The surface this nanobody covers is one face of a beta sheet, with its adjoining loops, on a STAS domain-containing protein from Pseudonocardia. The structures and binding effects described here are all computed predictions, not measurements.

Target sequence: MRSRHRPARLDPVTVTTMALPETTGTSRPHMYRLATDALYATAFRLPSGRLVVSCLGAVDSASAAALDTFLRELIGPTRYVVLDLSGVEHLGTAAIETLVAVGRGGTRVRVRRGRTREVHRALAGSGALTVLEDG

Starting nanobody: EVQLVESGGGLVQPGGSLRLSCTTSTSISSLYNIGWYRQAPGKQRELVASIGDDDNANYADSMKGRFTISRDNARNTVFLEMNNLTTEDTAVYYCNAYLLTEDDDLDTYWGQGTQVTVSS

Backbone model:
């Protein structure tokens, strides 16, 4: 039985202000999400304009293509991405190539790896850290 | 360094309500995008709701109208009020937050999770 395969979805999660008596707010930057079979990612902007992208699961070759599109559509004028990979179990070669290409394209990419040995080994062994910033 | 502790999960019948709490070991005014994620069996972890430093809330579309996120800065606690629960809401619910350090670093913190089970 073939699993349902779908292209990457770029679904904005619209910021909804919930009225509390003392906490009436204003619109904040949209949160966006990407969901593939293997990868769930969210993105939001800091007040500085930096894009924070949190990835959960695995970035295989199909998810890497989706992630590439997601990043290219969301990188703003500051061209600064904090990429939180702490929830990633597997980071494939195509994913690393995608991130390196983003960094070489003039975007500052700062990677937060957490404690995942697989991701650490993949980044260190690939030479990607000559382009990406490891925090 | 920052600890997030979830509580308030449990067993509830369809149509019921629960309130989850996430208590932080630091001032929640220092944290960015404090939020709730959930992971149902066999599914990816997904956003439920988040709240910013100006109390703007952000909800996944399927949760709008049923769930409300709020915070109490004095108690360092973020709440998720869940109403009209269905079996599709059965999951482990996790609290997540980001801390911006002086060096433009963004540290990510997760709680250990609290189980919510909706069953008749």
């Amino acid at each position: 039985m073939r699993s349902r395969h779908r292209p990457a979805r770029l679904d904005p999660v619209t910021v909804t202000t919930m009225a509390l008596p003392e906490t009436t707010g204003t619109s904040r930057p949209h949160m966006y999400r990407l969901a593939t079979d293997a990868l769930y990612a969210t993105a939001f902007r800091l007040p500085s304009g930096r894009l924070v992208v949190s990835c959960l699961g695995a970035v295989d070759s199909a998810s890497a293509a989706a992630l590439d599109t997601f990043l290219r559509e969301l990188i703003g004028p500051t061209r600064y991405v904090v990429l939180d990979l702490s929830g990633v179990e597997h980071l494939g070669t195509a994913a690393i190539e995608t991130l390196v290409a983003v960094g070489r394209g003039g975007t500052r990419v700062r990677v937060r790896r957490g404690r995942t040995r697989e991701v650490h080994r993949a980044l260190a062994g690939s030479g990607a850290l000559t382009v990406l910033e490891d925090g | 360094e920052v600890q997030l502790v979830e509580s308030g999960g449990g067993l509830v019948q369809p149509g019921g309500s629960l309130r989850l709490s996430c208590t932080t070991s630091t001032s929640i005014s220092s944290l960015y995008n404090i939020g709730w994620y959930r992971q149902a069996p066999g599914k990816q972890r997904e956003l439920v709701a988040s709240i910013g430093d100006d109390d703007n809330a952000n909800y996944a579309d399927s949760m709008k109208g049923r769930f409300t996120i709020s915070r109490d800065n004095a108690r360092n606690t973020v709440f998720l009020e869940m109403n009209n629960l269905t079996t599709e809401d059965t999951a482990v619910y996790y609290c997540n937050a980001y801390l911006l350090t002086e060096d433009d670093d963004l540290d990510t913190y997760w709680g250990q999770g609290t189980q919510v089970t909706v069953s008749s």

Residues are numbered sequentially along each chain, not by an antibody scheme. Of the binder's three variable loops, CDR1 starts against target Phe44 and Leu46, CDR2 lies by target Arg28 and Met31, and CDR3 crosses target Val52 and Asp84 to reach Arg50, Arg110 and Arg112. Framework residues cover target Tyr40 and Leu56. Each design is made from, and compared with, the best design so far.

Q: How would binding shift if the binder took on Tyr59Phe, Tyr98Trp and Thr108Ile?

A: It is predicted to strengthen greatly, and all three replacements are carried forward. Binder positions 98 and 108 give up hydrogen bonds to target Asp84. In a shifted pose, the tryptophan lies across target Thr42, Phe44, Val52 and Ser54, and the isoleucine rests against Ser54 and Asp84. Binder Phe59 only grazes the target. Broader nonpolar coverage of the sheet may outweigh the lost bonds, though no replacement can be credited alone.

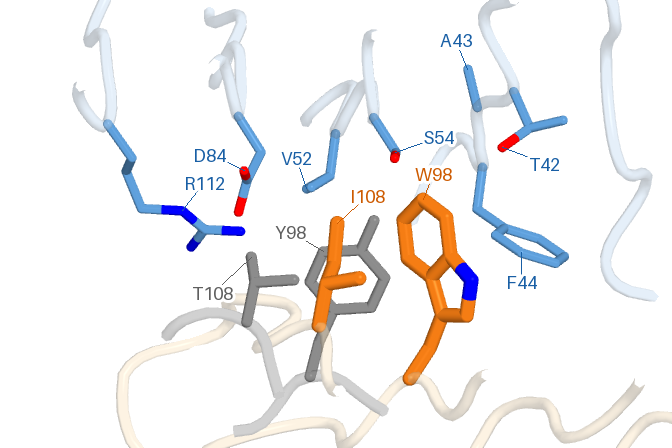
Tyr98Trp and Thr108Ile by target Phe44, Val52 and Asp84, with old side chains gray, new ones orange and target residues blue. The close-ups each come from a single predicted structure, whose polar contacts are dashed; the text goes by what most predictions agree on, which may be fewer bonds.

Q: Do Tyr32Arg, Asn33Glu and Asp54Glu make this a better binder?

A: No, a far worse one is predicted. Binder Tyr32 and Asn33 ordinarily cover target Phe44, with the tyrosine also reaching Pro29 and Leu46. Charged side chains probably suit this oily patch poorly, but the design cannot be placed reliably, so its contacts are unknown.

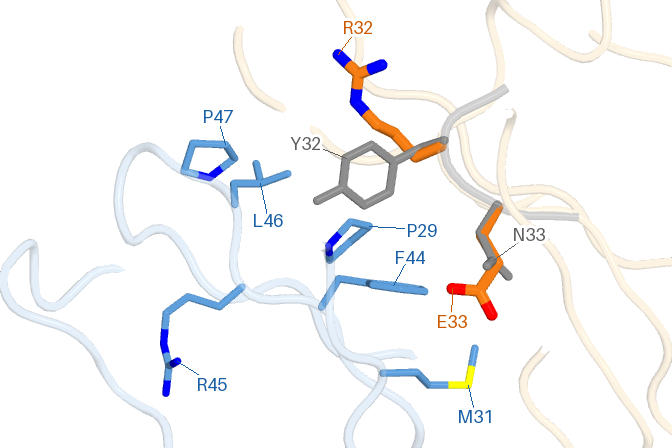
Tyr32Arg and Asn33Glu, laid onto the earlier pose, near target Pro29, Phe44 and Leu46.

Q: Do Asp54Lys, Phe59Leu and Asp105Ile hurt binding?

A: Yes, predicted binding suffers badly, and no dependable pose emerges. Isoleucine cannot keep the salt bridges from binder Asp105 to target Arg110 and Arg112, while the lysine could bring positive charge near target Arg28. Either might contribute.

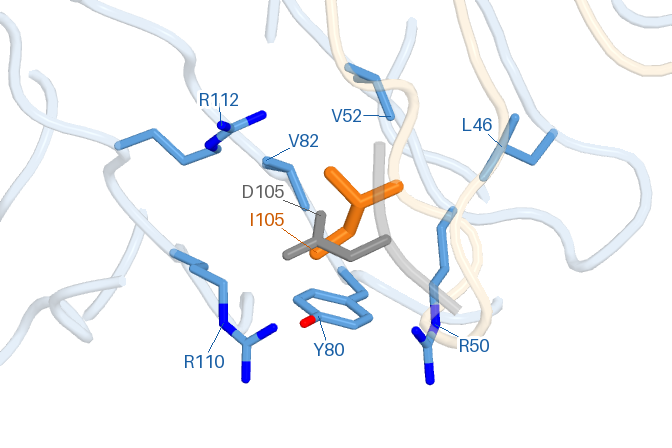
Asp105Ile near target Arg50, Arg110 and Arg112.

Q: Good or bad for binding: Asp53Asn, Asp103Glu and Asp107Glu?

A: Good, by prediction, and this becomes the best design so far. Binder Asn53 now brushes target Pro29, binder Glu103 remains at the fringe of target Arg50, and position 107 trades its salt bridge with target Arg112 for a glancing touch. These contacts do not explain the gain.

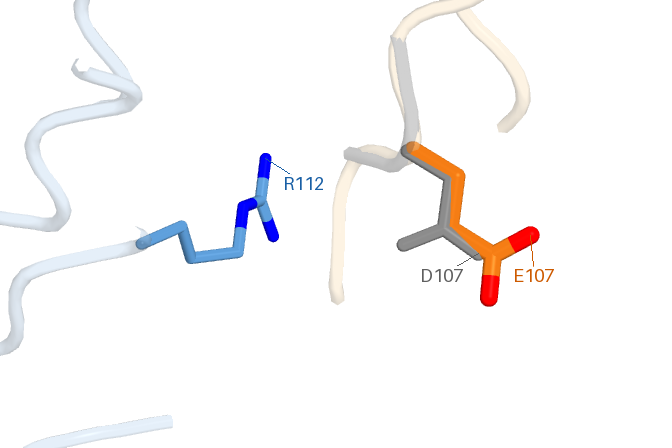
Asp107Glu beside target Arg112, with the old binder laid onto the new pose.

Q: How would binding shift with Gly52Leu, Asp54Lys and Ala57Lys?

A: It is expected to weaken sharply. The leucine reaches target Pro29 and Phe44, which glycine does not, but binder position 54 lets go of Pro29 and neither lysine finds a lasting partner. The pose moves, and CDR1 loses some of its packing, which may cancel whatever the leucine adds.

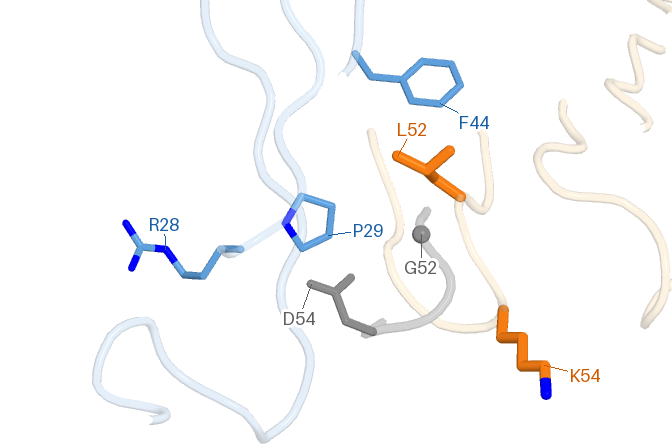
Gly52Leu and Asp54Lys by target Arg28, Pro29 and Phe44.

Q: Do Asp54Lys, Asp55Gly and Asn56Ser make a better binder?

A: No, the modelled binder is much worse. Its position 54 again leaves target Pro29, and position 56 exchanges packing against target Arg28 for a faint touch on Thr16. Position 55 has no stable contact either way. A looser hold on this target loop may underlie the accompanying shift in pose.

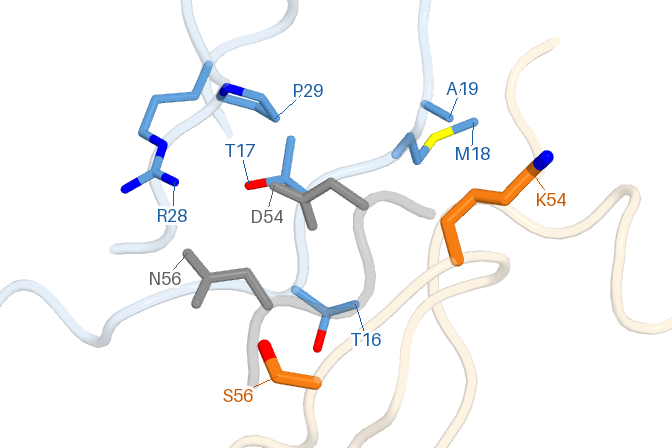
Asn56Ser and Asp54Lys near target Thr16, Arg28 and Pro29.

Q: Do Gly52Leu, Asp54Lys and Asn56Ser hurt binding?

A: Yes, the computed loss is large. The leucine again meets target Pro29 and Phe44, but the lysine and serine only skim the surface their predecessors rest on. As the pose shifts, binder Trp98 and Ile108 lose part of their hold on the sheet. Asp54Lys is a recurring suspect, although it never appears alone.

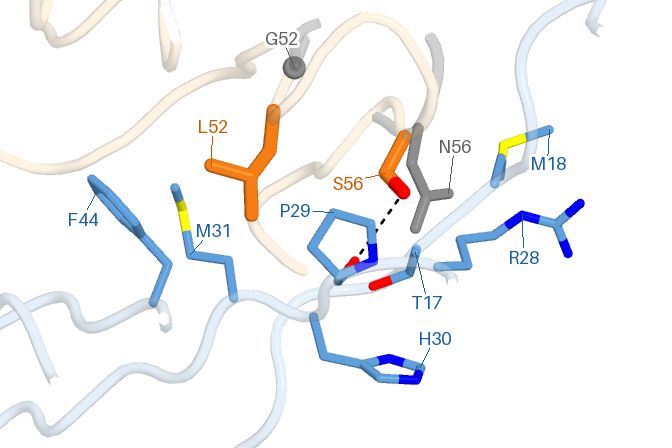
Asn56Ser and Gly52Leu near target Arg28, Pro29 and Phe44, with the old binder laid onto the new pose.

Q: Good or bad for binding: Asn33Ala, Gly52Leu and Ala57Lys?

A: Good, the prediction says, and all three join the best design so far. The alanine keeps contact with target Phe44, the leucine adds packing against Pro29 and Phe44, and the lysine has no steady partner. Binder Asp54 gains a salt bridge to target Arg28. Gly52Leu and Ala57Lys fare badly alongside Asp54Lys, so the difference lies in keeping the aspartate, adding the alanine, or both.

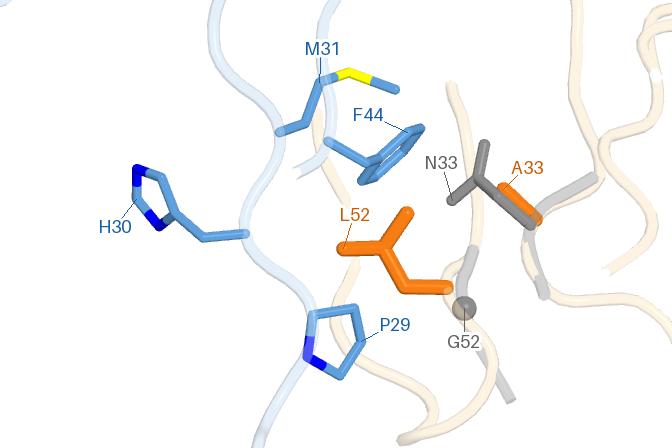
Gly52Leu and Asn33Ala by target Pro29, Met31 and Phe44.

Q: How would binding shift if the binder took on Leu52Met, Trp98Leu and Ile108Asp?

A: It is predicted to weaken greatly. Methionine keeps the partners of binder Leu52, but the smaller residue at 98 holds only target Phe44. The new aspartate sits close to target Asp84, so charge repulsion probably compounds the lost coverage.

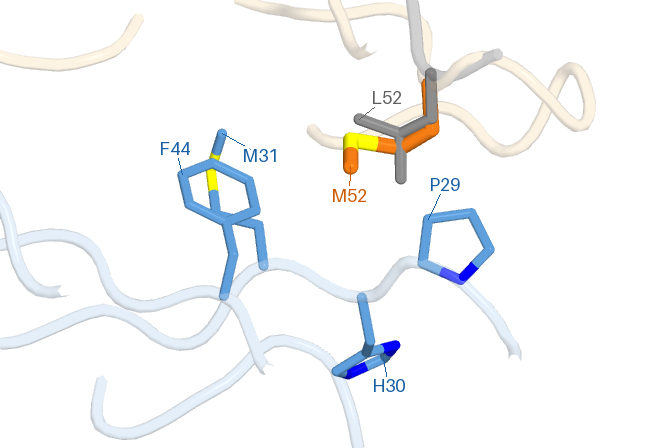
Leu52Met beside target Pro29 and Phe44.

Q: Do Ser50Glu, Leu106Phe and Ile108Thr make this a better binder?

A: No, it is computed to be far worse. The glutamate gains a salt bridge to target Arg33, and the phenylalanine reaches target Val82 and Asp84 while leaving Leu46. However, the threonine loses the packing against target Ser54 and Asp84, and CDR1 loses contacts too. New interactions apparently need not repay the ones that disappear.

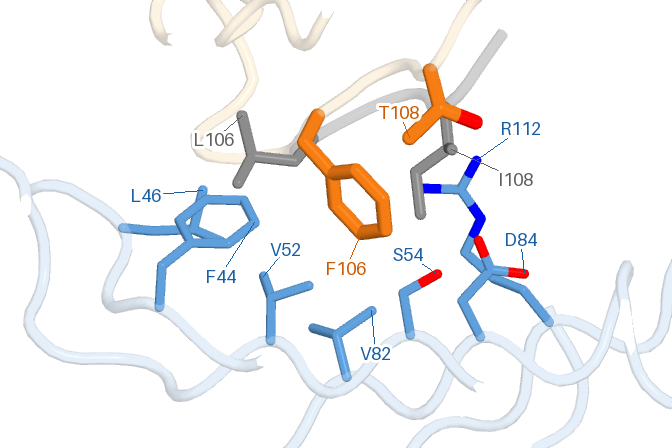
Leu106Phe and Ile108Thr among target Val52, Ser54, Val82 and Asp84.

Q: Do Leu52Phe, Phe59Tyr and Trp98Phe hurt binding?

A: Yes, predicted binding falls. Binder Phe52 touches more of the target loop, and Tyr59 keeps a backbone hydrogen bond to target Arg33. Binder Phe98, though, retains only target Phe44, as leucine does there, suggesting that tryptophan's larger double ring is needed to span the sheet.

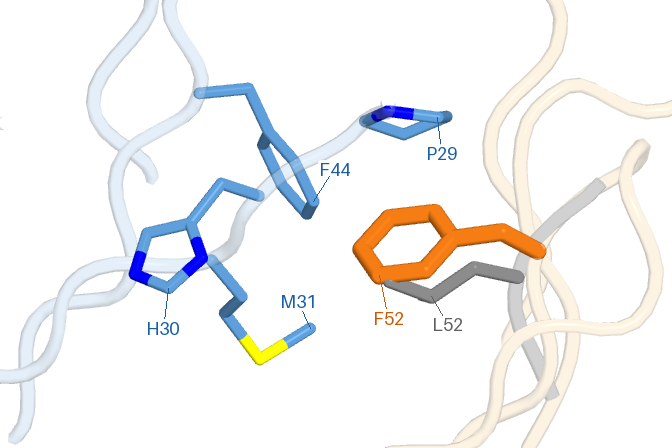
Leu52Phe by target Pro29, His30, Met31 and Phe44.

Q: Good or bad for binding: Leu52Gly, Asn53Asp and Asp54Lys?

A: Bad, as modelled. Glycine gives up the packing against target Pro29 and Phe44, while binder position 53 stays marginal. The lysine still rests on Pro29 here, but the salt bridge to target Arg28 is gone. Both losses plausibly matter.

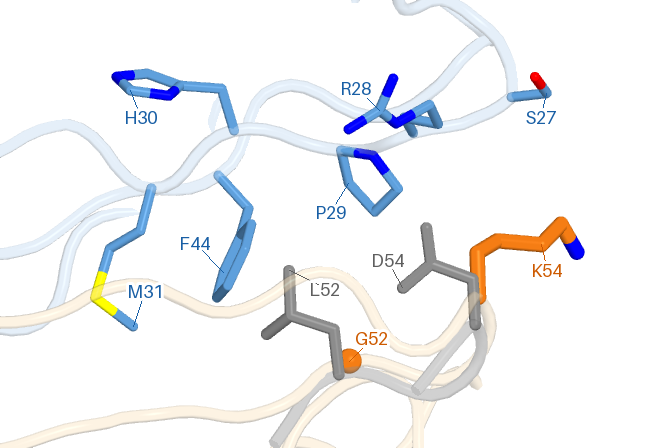
Asp54Lys and Leu52Gly near target Arg28, Pro29 and Phe44.

Q: How would binding shift with Tyr32His, Ala33Phe and Asp105Trp?

A: A steep drop is predicted, with no trustworthy pose to inspect. Tryptophan removes the charge that pairs with target Arg110 and Arg112, histidine is less suited to a nonpolar patch, and phenylalanine may crowd target Phe44. These remain chemical guesses.

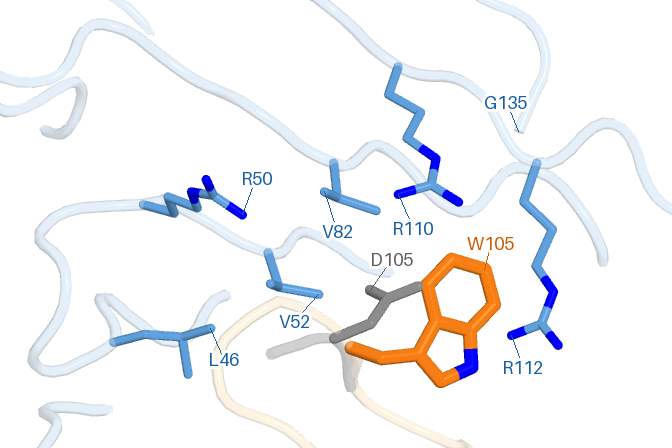
Asp105Trp near target Arg50, Arg110 and Arg112.

Q: Do Asp104Tyr, Asp105Gln and Leu106Asp make a better binder?

A: No, a much worse one is expected. The tyrosine loses hydrogen bonds to target Ser48 and Arg50, and the glutamine loses the salt bridges to Arg110 and Arg112. Binder Asp106 pairs with target Arg50 but leaves Phe44 and Leu46. Where the negative charge sits along CDR3 seems to matter.

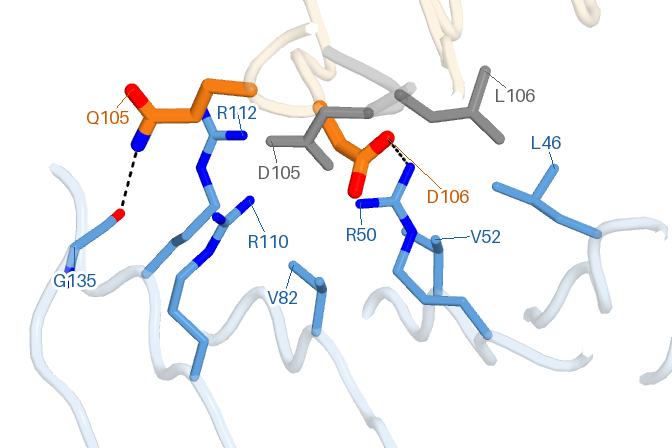
Leu106Asp and Asp105Gln among target Leu46, Arg50, Arg110 and Arg112.

Q: Do Leu52Asn, Glu103Asp and Ile108Ser hurt binding?

A: Yes, severely, according to the prediction. The polar residues at binder positions 52 and 108 make no lasting contact, while position 103 still just grazes target Arg50. Losing nonpolar packing at two separate sites is the likeliest cause.

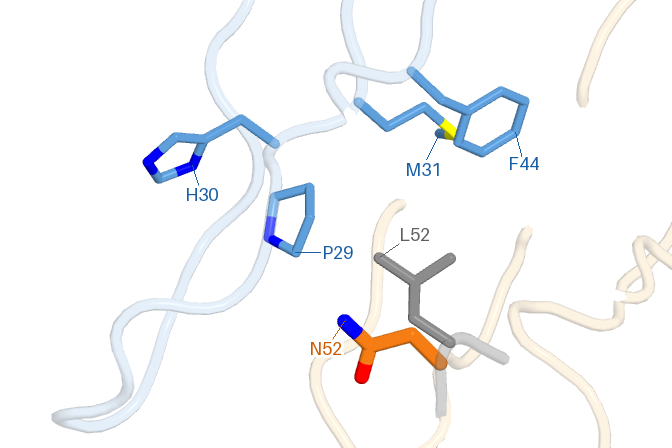
Leu52Asn beside target Pro29 and Phe44.

Q: Good or bad for binding: Tyr32Trp, Asp54Glu and Leu106Val?

A: Bad, by prediction. Tryptophan keeps the tyrosine's partners, but the shorter valine no longer reaches target Phe44. Glutamate preserves the charge at binder position 54 yet loses target Arg28 and Pro29, so side-chain length may count there as well.

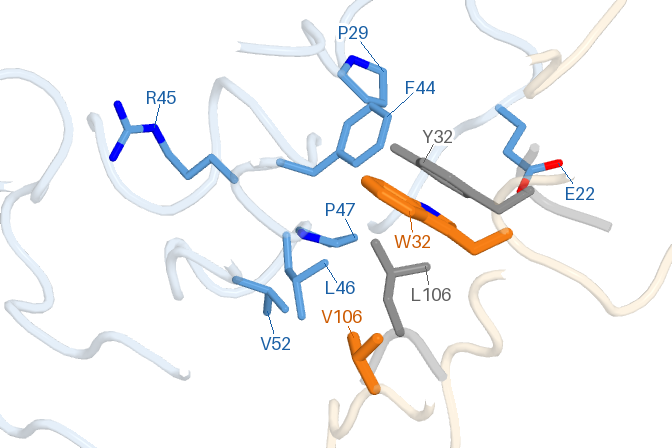
Tyr32Trp and Leu106Val near target Pro29, Phe44, Leu46 and Val52.

Q: How would binding shift if the binder took on Leu52Tyr, Glu103Lys and Ile108Val?

A: It is computed to weaken greatly. All three positions keep their partners, so their own contacts do not explain this. Elsewhere, binder Tyr32, Ala33 and Tyr37 lose packing. The bulkier tyrosine may disturb its neighbours, and lysine may be unwelcome near target Arg50.

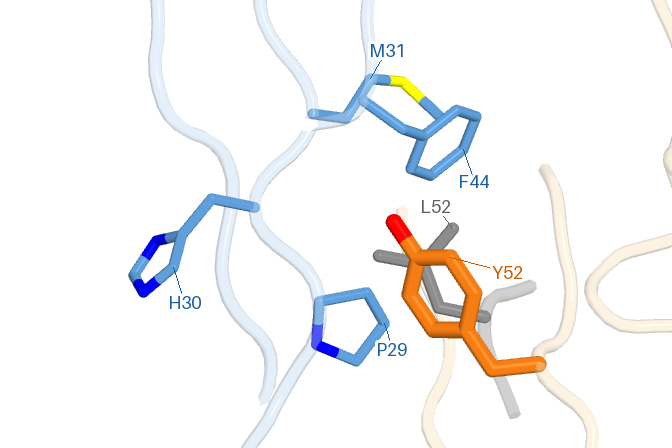
Leu52Tyr by target Pro29, Met31 and Phe44.

Q: Do Trp98Asp, Asp105Thr and Ile108Ser make this a better binder?

A: No, it is predicted to be far worse, and its placement is uncertain. The replacements remove two nonpolar side chains that cover the sheet and the charge that pairs with target Arg110 and Arg112, probably leaving CDR3 with little grip.

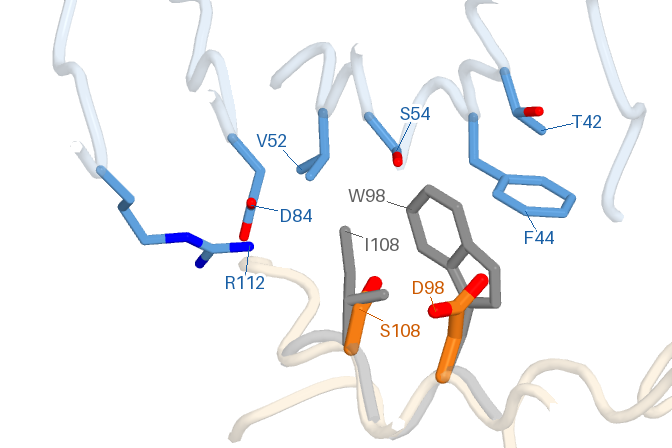
Trp98Asp and Ile108Ser, laid onto the earlier pose, near target Phe44, Ser54 and Asp84.

The best design overall is the one completed by Asn33Ala, Gly52Leu and Ala57Lys. It also carries Tyr59Phe, Tyr98Trp, Thr108Ile, Asp53Asn, Asp103Glu and Asp107Glu. Its interface is modelled with confidence, and it is predicted to bind far better than the starting nanobody.

Final sequence: EVQLVESGGGLVQPGGSLRLSCTTSTSISSLYAIGWYRQAPGKQRELVASILNDDNKNFADSMKGRFTISRDNARNTVFLEMNNLTTEDTAVYYCNAWLLTEEDDLEIYWGQGTQVTVSS

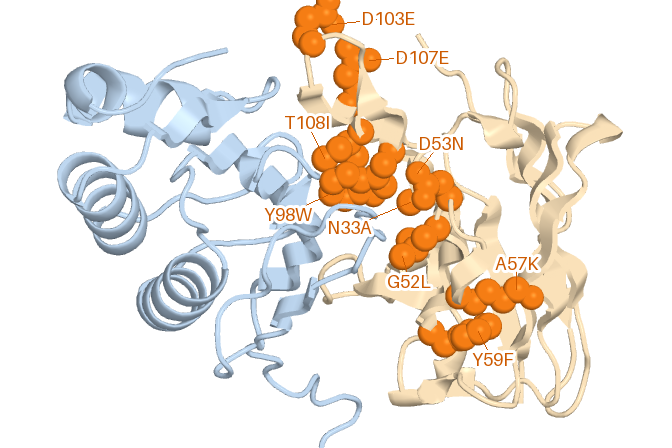
The final complex, with the target pale blue, the binder pale orange and side chains that differ from the start as orange spheres.

The predictions favor a binder that combines nonpolar coverage of the sheet with well-placed acids, although every replacement comes in a group and individual roles are inferred. Around target Phe44, they favor the binder's aromatic Tyr32, small Ala33, broad Trp98 and leucines at 52 and 106. Binder Ile108 extends that cover over target Ser54 and Asp84, while framework residues including Tyr37, Leu47 and Trp110 cover the area around target Tyr40 and Leu56.

At the edges, they favor aspartates on the binder: Asp54 for target Arg28, Asp104 for target Ser48 and Arg50, and Asp105 for target Arg110 and Arg112. The binder changes they suggest avoiding are lysine or glutamate at 54, loss of the acid at 105, smaller residues at 98, charged residues at 32 and 33, and small polar or acidic residues at 108.